Nanobody variants against a Saprospira DUF6406 protein

The starting design is a nanobody that sits along an acidic strand of its target, a DUF6406 domain-containing protein from Saprospira (possibly just one domain of it). Structures and binding effects alike come from a prediction model, so they are presumably fair guesses, but none is measured.

Target: MTKEYIIEQGVPAPLGSATVSAATVNAEMAVLLYFQEEQEFELEVGDEFEIQGKKYQLKSLHPDGKSRKFPYLVLIEVGQE

Starting nanobody: DVQLVESGGGLVQPGGSLRLSCAASGRTDSTVYMGWFRQAPGKEREFVVAIRRSGRTNDAVSLEGRFTISRDNAKNTVYLQINSLRPEDTAVYYCASLDSSNIPLLGNVEGWDYWGQGTLVTVSS

Structure prediction before any mutation:
């Protein structure tokens, strides 16, 4: 079972021991900030990236927020099984 | 590994145009960006422009839109269209590929994973 992580635009959130925020969320891409290492990822759906030795994938973009107050993105943790 | 082969450099007059090509081969499935750098005589290598497989581009701000990157995914090839050429555009132009989505790496020569041999563009004065 794959855990999903919801990151709202402009709202710092934990990702393991990392602190991340979505700086931009639109229909085509997101920019994810990783504060501890001052890294900035430009992500399209399906892109993978690594933070603190854990690999994540951008699963979906939600620029209109639906029932939420803010645009958001969804990450999943991926890795060797 | 990824192999990159540039072509299309040459001597052009001011105001002219040139199209550079970069064909990629090898293990390209991890490539996030392909892009162009240039190095003028006596200067450090500098970022020009990059493109993702989706067609999304990232440009160096100082180039005023005179440089257009495009790609042909079927040929695994990227192109750099350089318009309104000026003598200061004289440089060796390098193709590069990057396996990371980390934006700060775009401007960092040392962050890019694979490089072509370079192709010389000379704009006469």
């Amino acid at each position: 079972m794959t855990k999903e992580y919801i990151i709202e635009q402009g709202v710092p959130a934990p990702l393991g021991s990392a602190t991340v925020s979505a700086a931009t969320v639109n229909a085509e891409m997101a920019v994810l900030l990783y504060f501890q290492e001052e890294q900035e990822f430009e992500l399209e759906v399906g892109d993978e990236f690594e933070i603190q030795g854990k690999k994540y994938q951008l699963k979906s973009l939600h620029p209109d927020g639906k029932s939420r107050k803010f645009p958001y993105l969804v990450l999943i943790e991926v890795g060797q099984e | 590994d990824v192999q990159l082969v540039e072509s299309g450099g040459g001597l052009v007059q001011p105001g002219g145009s040139l199209r550079l090509s970069c064909a990629a081969s090898g293990r390209t499935d991890s490539t996030v960006y392909m892009g162009w750098f240039r190095q003028a005589p006596g200067k450090e290598r500098e970022f020009v422009v990059a493109i993702r497989r989706s067609g999304r581009t990232n440009d160096a701000v100082s180039l005023e839109g005179r440089f257009t990157i495009s790609r042909d995914n079927a040929k695994n090839t990227v192109y750099l269209q350089i318009n309104s050429l000026r003598p200061e555009d004289t440089a060796v132009y390098y193709c590069a590929s990057l396996d990371s989505s980390n934006i700060p790496l775009l401007g960092n020569v040392e962050g890019w994973d694979y490089w072509g041999q370079g192709t010389l563009v000379t704009v006469s004065s």

Numbering is sequential along each chain, with no antibody scheme. CDR3 pairs backbone to backbone with target E40 and E42, while CDR2 presents R52, S54 and R56 to the target's E44 and nearby carboxylates. From CDR1, Y33 hydrogen-bonds to target E42. Every change is in the nanobody, and each variant is built on and compared with the best design so far, the template.

1. S101V/I103L changes the CDR3 residues that pair with the strand: S101 bonds to the backbone of target E42, and I103 to that of E40 while lying against E40, F41 and E42. Predicted affinity increases greatly, and this becomes the template. Both backbone bonds survive. V101 adds contact with target F41, L43 and D47, and L103 touches E40 and E42. Valine probably covers a hydrophobic patch that serine left bare, though leucine may share the credit.

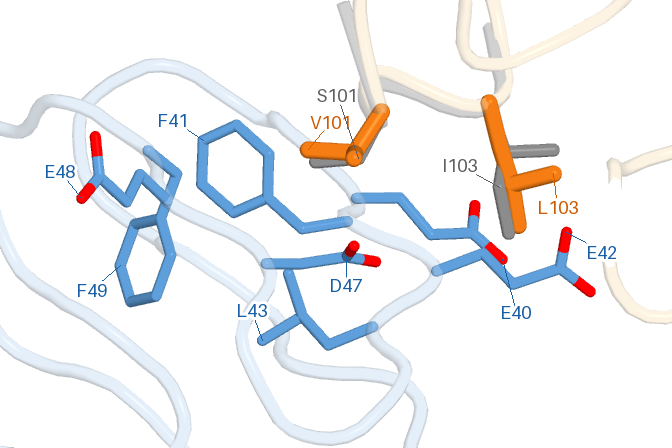
S101V/I103L beside target E40 to L43 and D47 to F49, with old side chains gray, new ones orange and target residues blue. Only one of the repeated predictions is pictured each time, with dashes for its possible hydrogen bonds; some don't hold up in repeat predictions, and the text doesn't count them.

2. V101G/L103Y removes the side chain touching target F41 and L43 and puts a ring where leucine meets E40 and E42. The pair is expected to hurt badly, and the model cannot place the nanobody reliably. Glycine may loosen the paired backbone, or tyrosine may be too bulky.

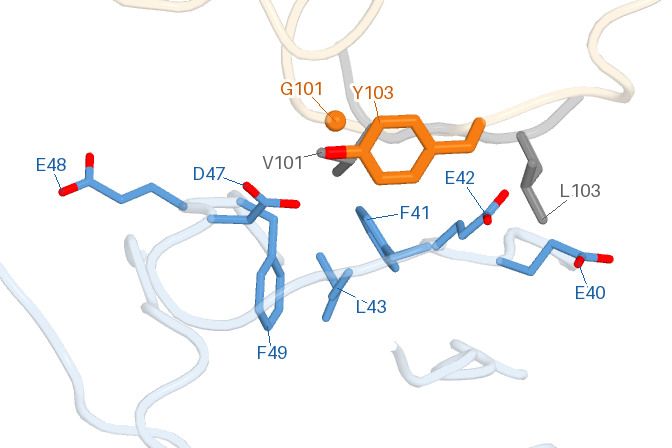
V101G/L103Y with target E40 to L43 and D47 to F49.

3. Y33R/S54V replaces the hydrogen-bond partners of target E42 and E44, in CDR1 and CDR2 respectively. Predicted affinity decreases sharply, with no trustworthy binding mode. Valine has no hydroxyl to offer E44, and arginine, despite its suitable charge, may not reproduce tyrosine's geometry.

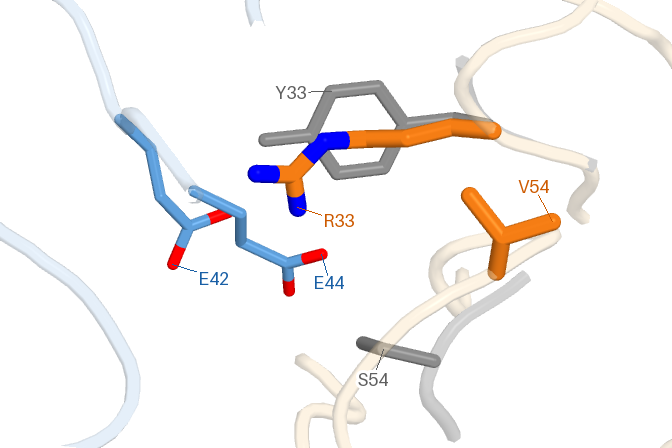
Y33R/S54V laid onto the template's pose, with target E42 and E44.

4. Y33L/L103I removes the hydroxyl bonded to target E42 and restores the original isoleucine beside E40 and E42. This is expected to hurt considerably, and the placement becomes uncertain. Since the starting design accommodates I103, losing the tyrosine is the likelier cause.

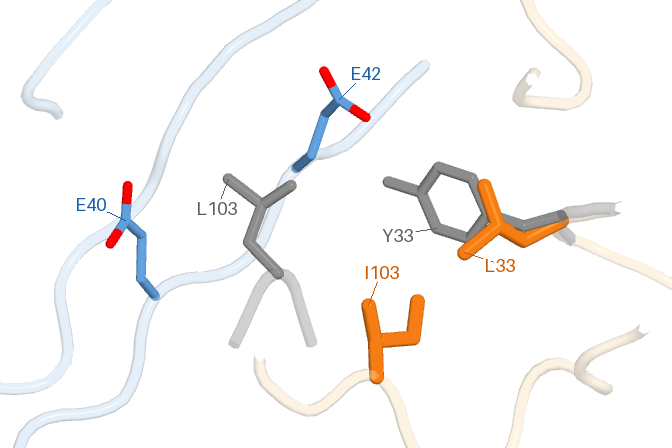
Y33L/L103I on the template's pose, near target E40 and E42.

5. Y33H/V101W shortens the ring that reaches target E42 and enlarges the residue against F41, L43 and D47. Predicted affinity decreases steeply, and no dependable complex emerges. Histidine may fall short of the glutamate, or tryptophan may crowd the patch.

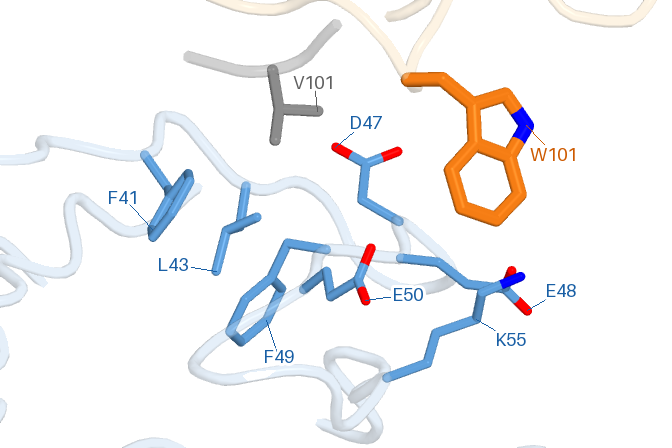
V101W on the template's pose, among target F41, L43, D47 to E50 and K55.

6. Y33K/S54H puts lysine in place of the tyrosine bonded to target E42, and histidine in place of the serine bonded to E44. The changes are expected to hurt a great deal, and the pose is unresolved. As with arginine, positive charge at 33 does not seem sufficient, though the bulkier residue at 54 could also be responsible.

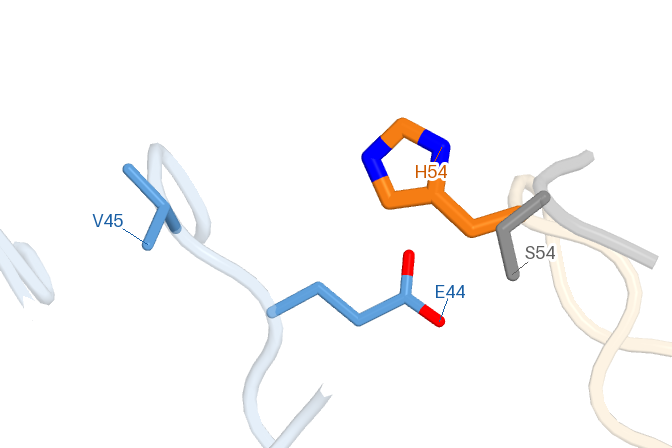
S54H on the template's pose, beside target E44 and V45.

7. N58H/D99N changes a CDR2 asparagine that only grazes target E42 and a CDR3 aspartate with no lasting target contact. Predicted affinity increases, and the template takes both changes. H58 rests against E42 and hydrogen-bonds to it, and the nanobody's N102 picks up contact with target Q39. N99 remains out of contact, but removing a negative charge may ease repulsion from this acidic surface. Either change could contribute.

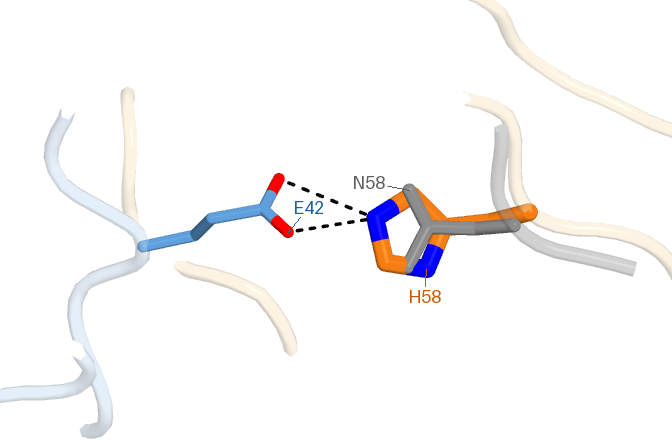
N58H next to target E42.

8. R56K/V101P changes the arginine that forms salt bridges with target E28 and E44 and touches M29, along with the valine on F41, L43 and D47. The variant is expected to hurt. K56 turns to E42 and abandons the arginine's partners. P101 keeps a backbone bond to E42 but now touches L43, E48 and F49, and the nanobody's N102 leaves Q39. Lysine's smaller charged tip probably cannot span E28 and E44, though proline's shifted contacts may also cost something.

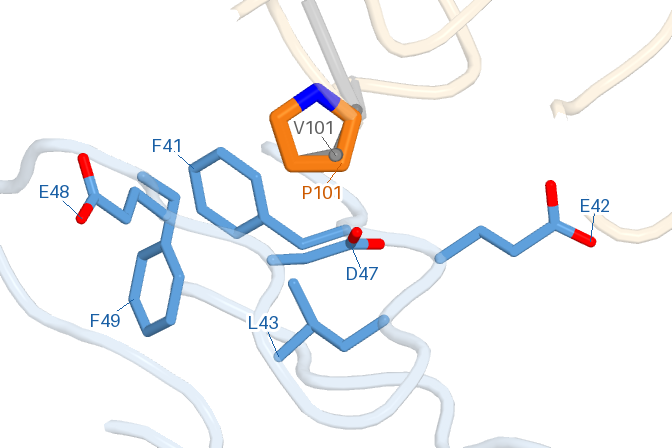
V101P with target F41 to L43 and D47 to F49.

9. R52K/R56K replaces R52, which forms salt bridges with target E42, E44 and D47, and R56, which does so with E28 and E44. Although charge is conserved, predicted affinity decreases greatly. K52 still touches E44 and bonds to the E42 backbone, but keeps only the D47 salt bridge, while K56 again moves to E42. Arginine's broad guanidinium group appears better able to engage several carboxylates at once.

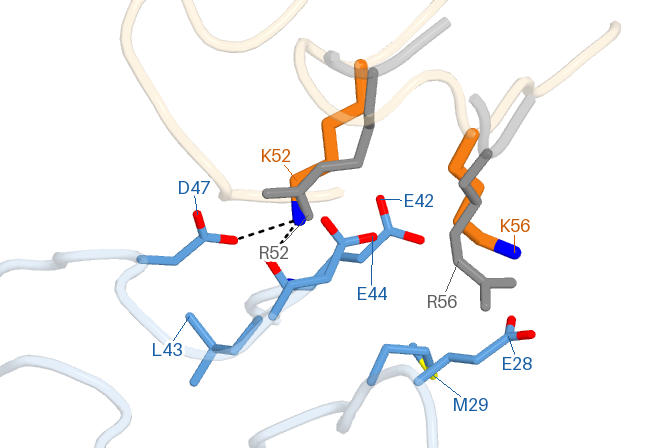
R52K/R56K with target E28, M29, E42 to E44 and D47.

10. R52F/N102L puts hydrophobic residues in place of that central arginine and of the asparagine that touches target Q39 and F41 and bonds to the E40 backbone. This is expected to hurt severely. The nanobody adopts a different pose, with F52 against target F35 and E38 and L102 making no sustained contact. Losing these polar anchors probably undoes the original arrangement.

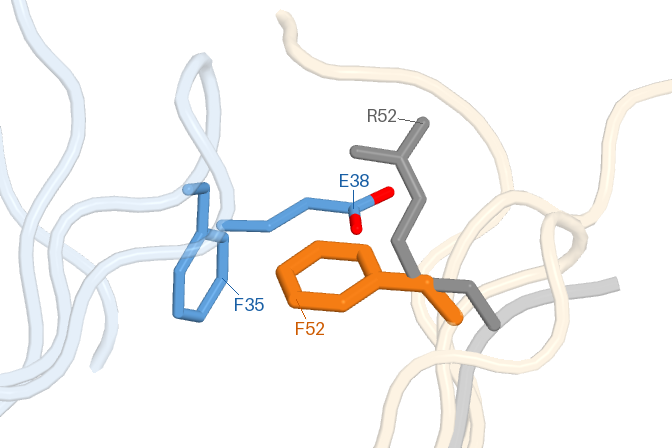
R52F near target F35 and E38, with the template laid onto the new pose.

11. H58D/N102K changes the histidine bonded to target E42 and the asparagine bonded to the E40 backbone. Predicted affinity decreases markedly. D58 disengages, plausibly repelled by E42, and K102 still touches Q39 and F41 but loses the hydrogen bond. Elsewhere in the nanobody, R52 loses its salt bridge to target E42, R56 leaves M29 and V101 leaves F41.

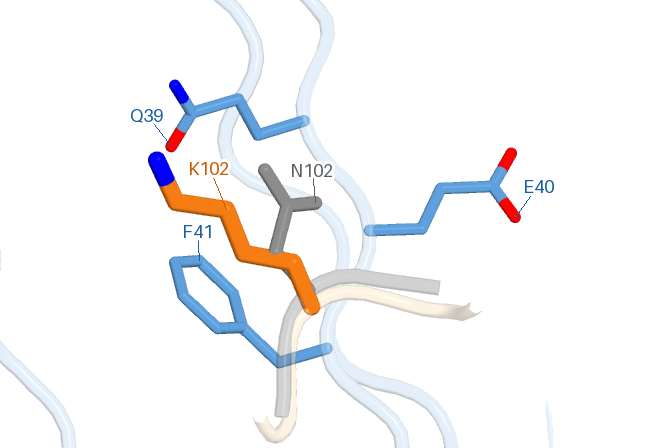
N102K beside target Q39, E40 and F41.

12. H58Y/V101N enlarges the ring on target E42 and makes the residue against F41 and L43 polar. Together they are expected to hurt substantially, and the model finds no convincing placement. Asparagine seems a poor match for the hydrophobic patch, and tyrosine may not fit where histidine does.

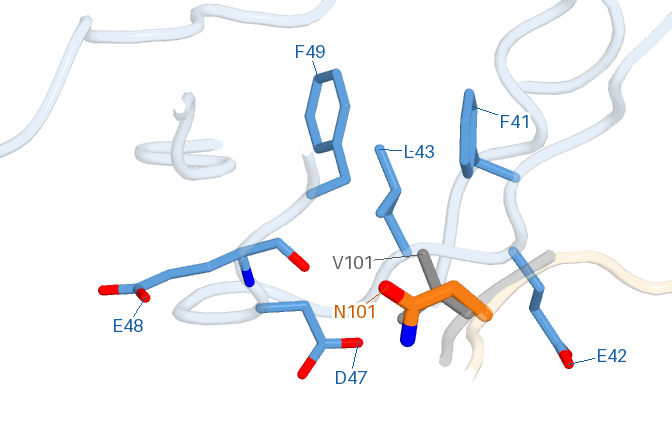
V101N with target F41 to L43 and D47 to F49.

13. L98A/L103T shrinks two CDR3 leucines: L98 has no persistent target contact, while L103 lies against target E40 and E42. Predicted affinity decreases by a wide margin. T103 keeps only its backbone bond to E40, and A98 stays out of contact. The nanobody also loses Y33's hydrogen bond and R52's salt bridge to E42, and N102's contact with Q39. L103 may help hold E42 in position, or L98 may support the loop from within.

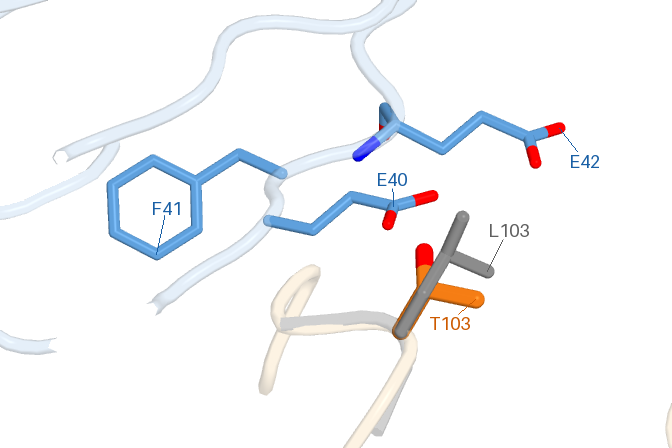
L103T alongside target E40, F41 and E42.

14. P104N/D113N replaces a proline resting on target E40 and a CDR3 aspartate that does not steadily touch the target. The pair is expected to help and is carried into the template. N104 hydrogen-bonds to the E40 backbone, while N102 gives up its own bond there and its Q39 contact. N113 stays off the interface. With one bond traded for another, the contacts do not clearly explain the gain, and reduced negative charge may contribute.

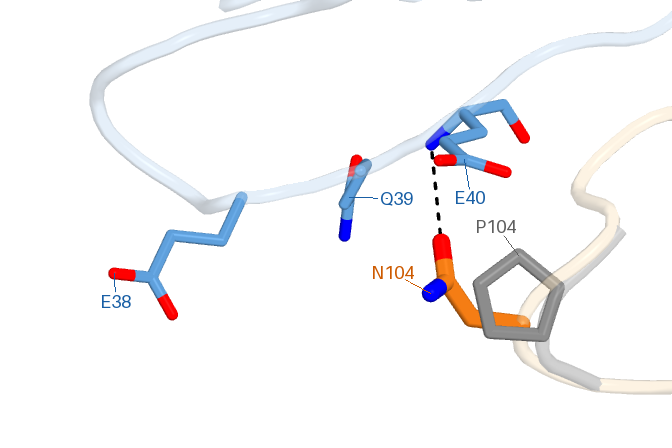
P104N near target E38, Q39 and E40.

15. S54G/V101I removes the hydroxyl bonded to target E44 and lengthens the side chain on F41, L43 and D47. Predicted affinity decreases strongly. G54 only brushes E44, while I101 keeps its backbone bond and touches F41, L43 and F49. The nanobody even gains contacts, with R52 leaning on target E42 and salt bridges forming from R53 to D47 and from R56 to E42. These do not explain the result, but the missing serine bond or a poorer isoleucine fit might.

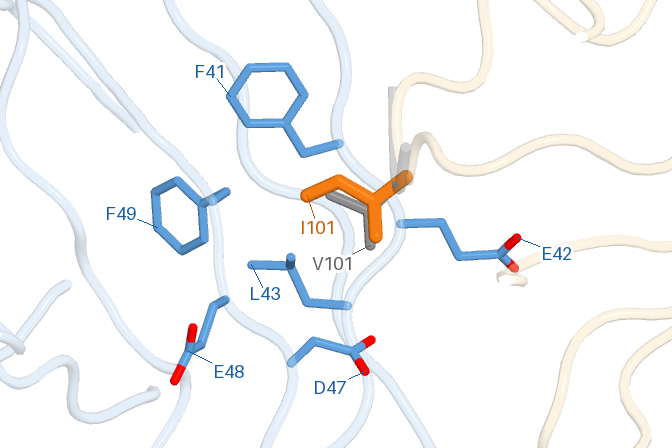
V101I with target F41 to L43 and D47 to F49.

16. Y33M/L103A replaces the tyrosine bonded to target E42 and trims the leucine against E40 and E42. This is expected to hurt heavily, and the binding mode is left in doubt. Methionine cannot supply the hydroxyl and alanine offers little surface, so E42 probably loses support from both.

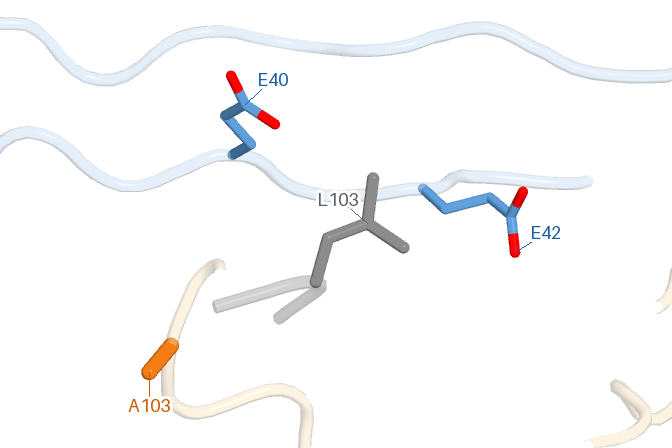
Y33M/L103A is represented by L103A on the template's pose, with target E40 and E42.

17. S54R/V101R puts arginines in place of the serine bonded to target E44 and the valine on F41, L43 and D47. Predicted affinity decreases greatly. Yet R54 forms a salt bridge with E44, and R101 forms one with D47, bonds to the E42 and E48 backbones and touches L43, though no longer F41. The nanobody's R56, N102 and L103 also gain contacts with target E42, Q39 and V31, respectively. Confining long, charged side chains where small ones fit may cost more than these contacts return.

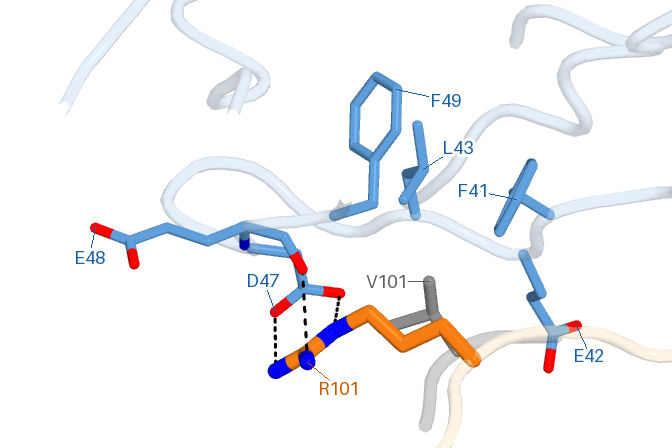
V101R with target F41 to L43 and D47 to F49.

The best design is variant 14, which carries N58H/D99N/S101V/I103L/P104N/D113N. Its interface is modelled with confidence, and its predicted affinity is far above that of the start.

Final nanobody: DVQLVESGGGLVQPGGSLRLSCAASGRTDSTVYMGWFRQAPGKEREFVVAIRRSGRTHDAVSLEGRFTISRDNAKNTVYLQINSLRPEDTAVYYCASLNSVNLNLLGNVEGWNYWGQGTLVTVSS

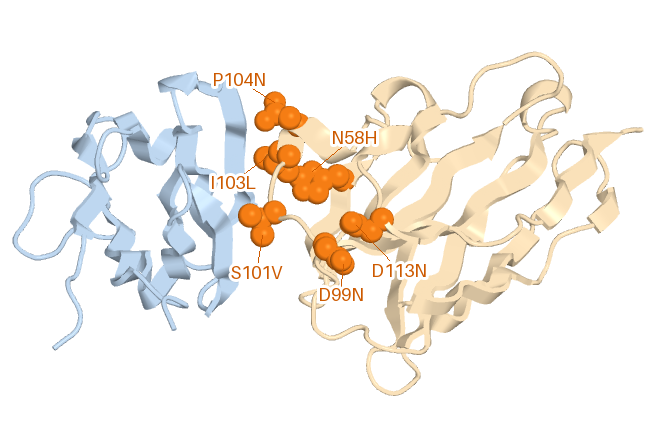
The final complex, with the target pale blue, the nanobody pale orange and side chains that differ from the start as orange spheres.

For this target, the predictions favor a CDR3 that pairs with the backbone of E40 and E42. They prefer compact, hydrophobic valine at nanobody position 101 against target F41 and L43, and leucine at 103 across E40 and E42. Asparagines at 102 and 104 touch target F41 and bond to the E40 backbone, respectively.

The target's carboxylates appear to want well-placed donors from the nanobody: Y33 and H58 for E42, the small hydroxyl of S54 for E44, R52 for E42, E44 and D47, and R56 for E28 and E44. Neutral residues at 99 and 113 accompany both later gains.

The predictions argue against replacing Y33 or S54, swapping the arginines for lysine, placing an acid at 58, shrinking 103, or making 101 bulky or polar. Because changes always come in pairs, each preference is an inference, but extra positive charge or extra contacts alone do not appear to be enough.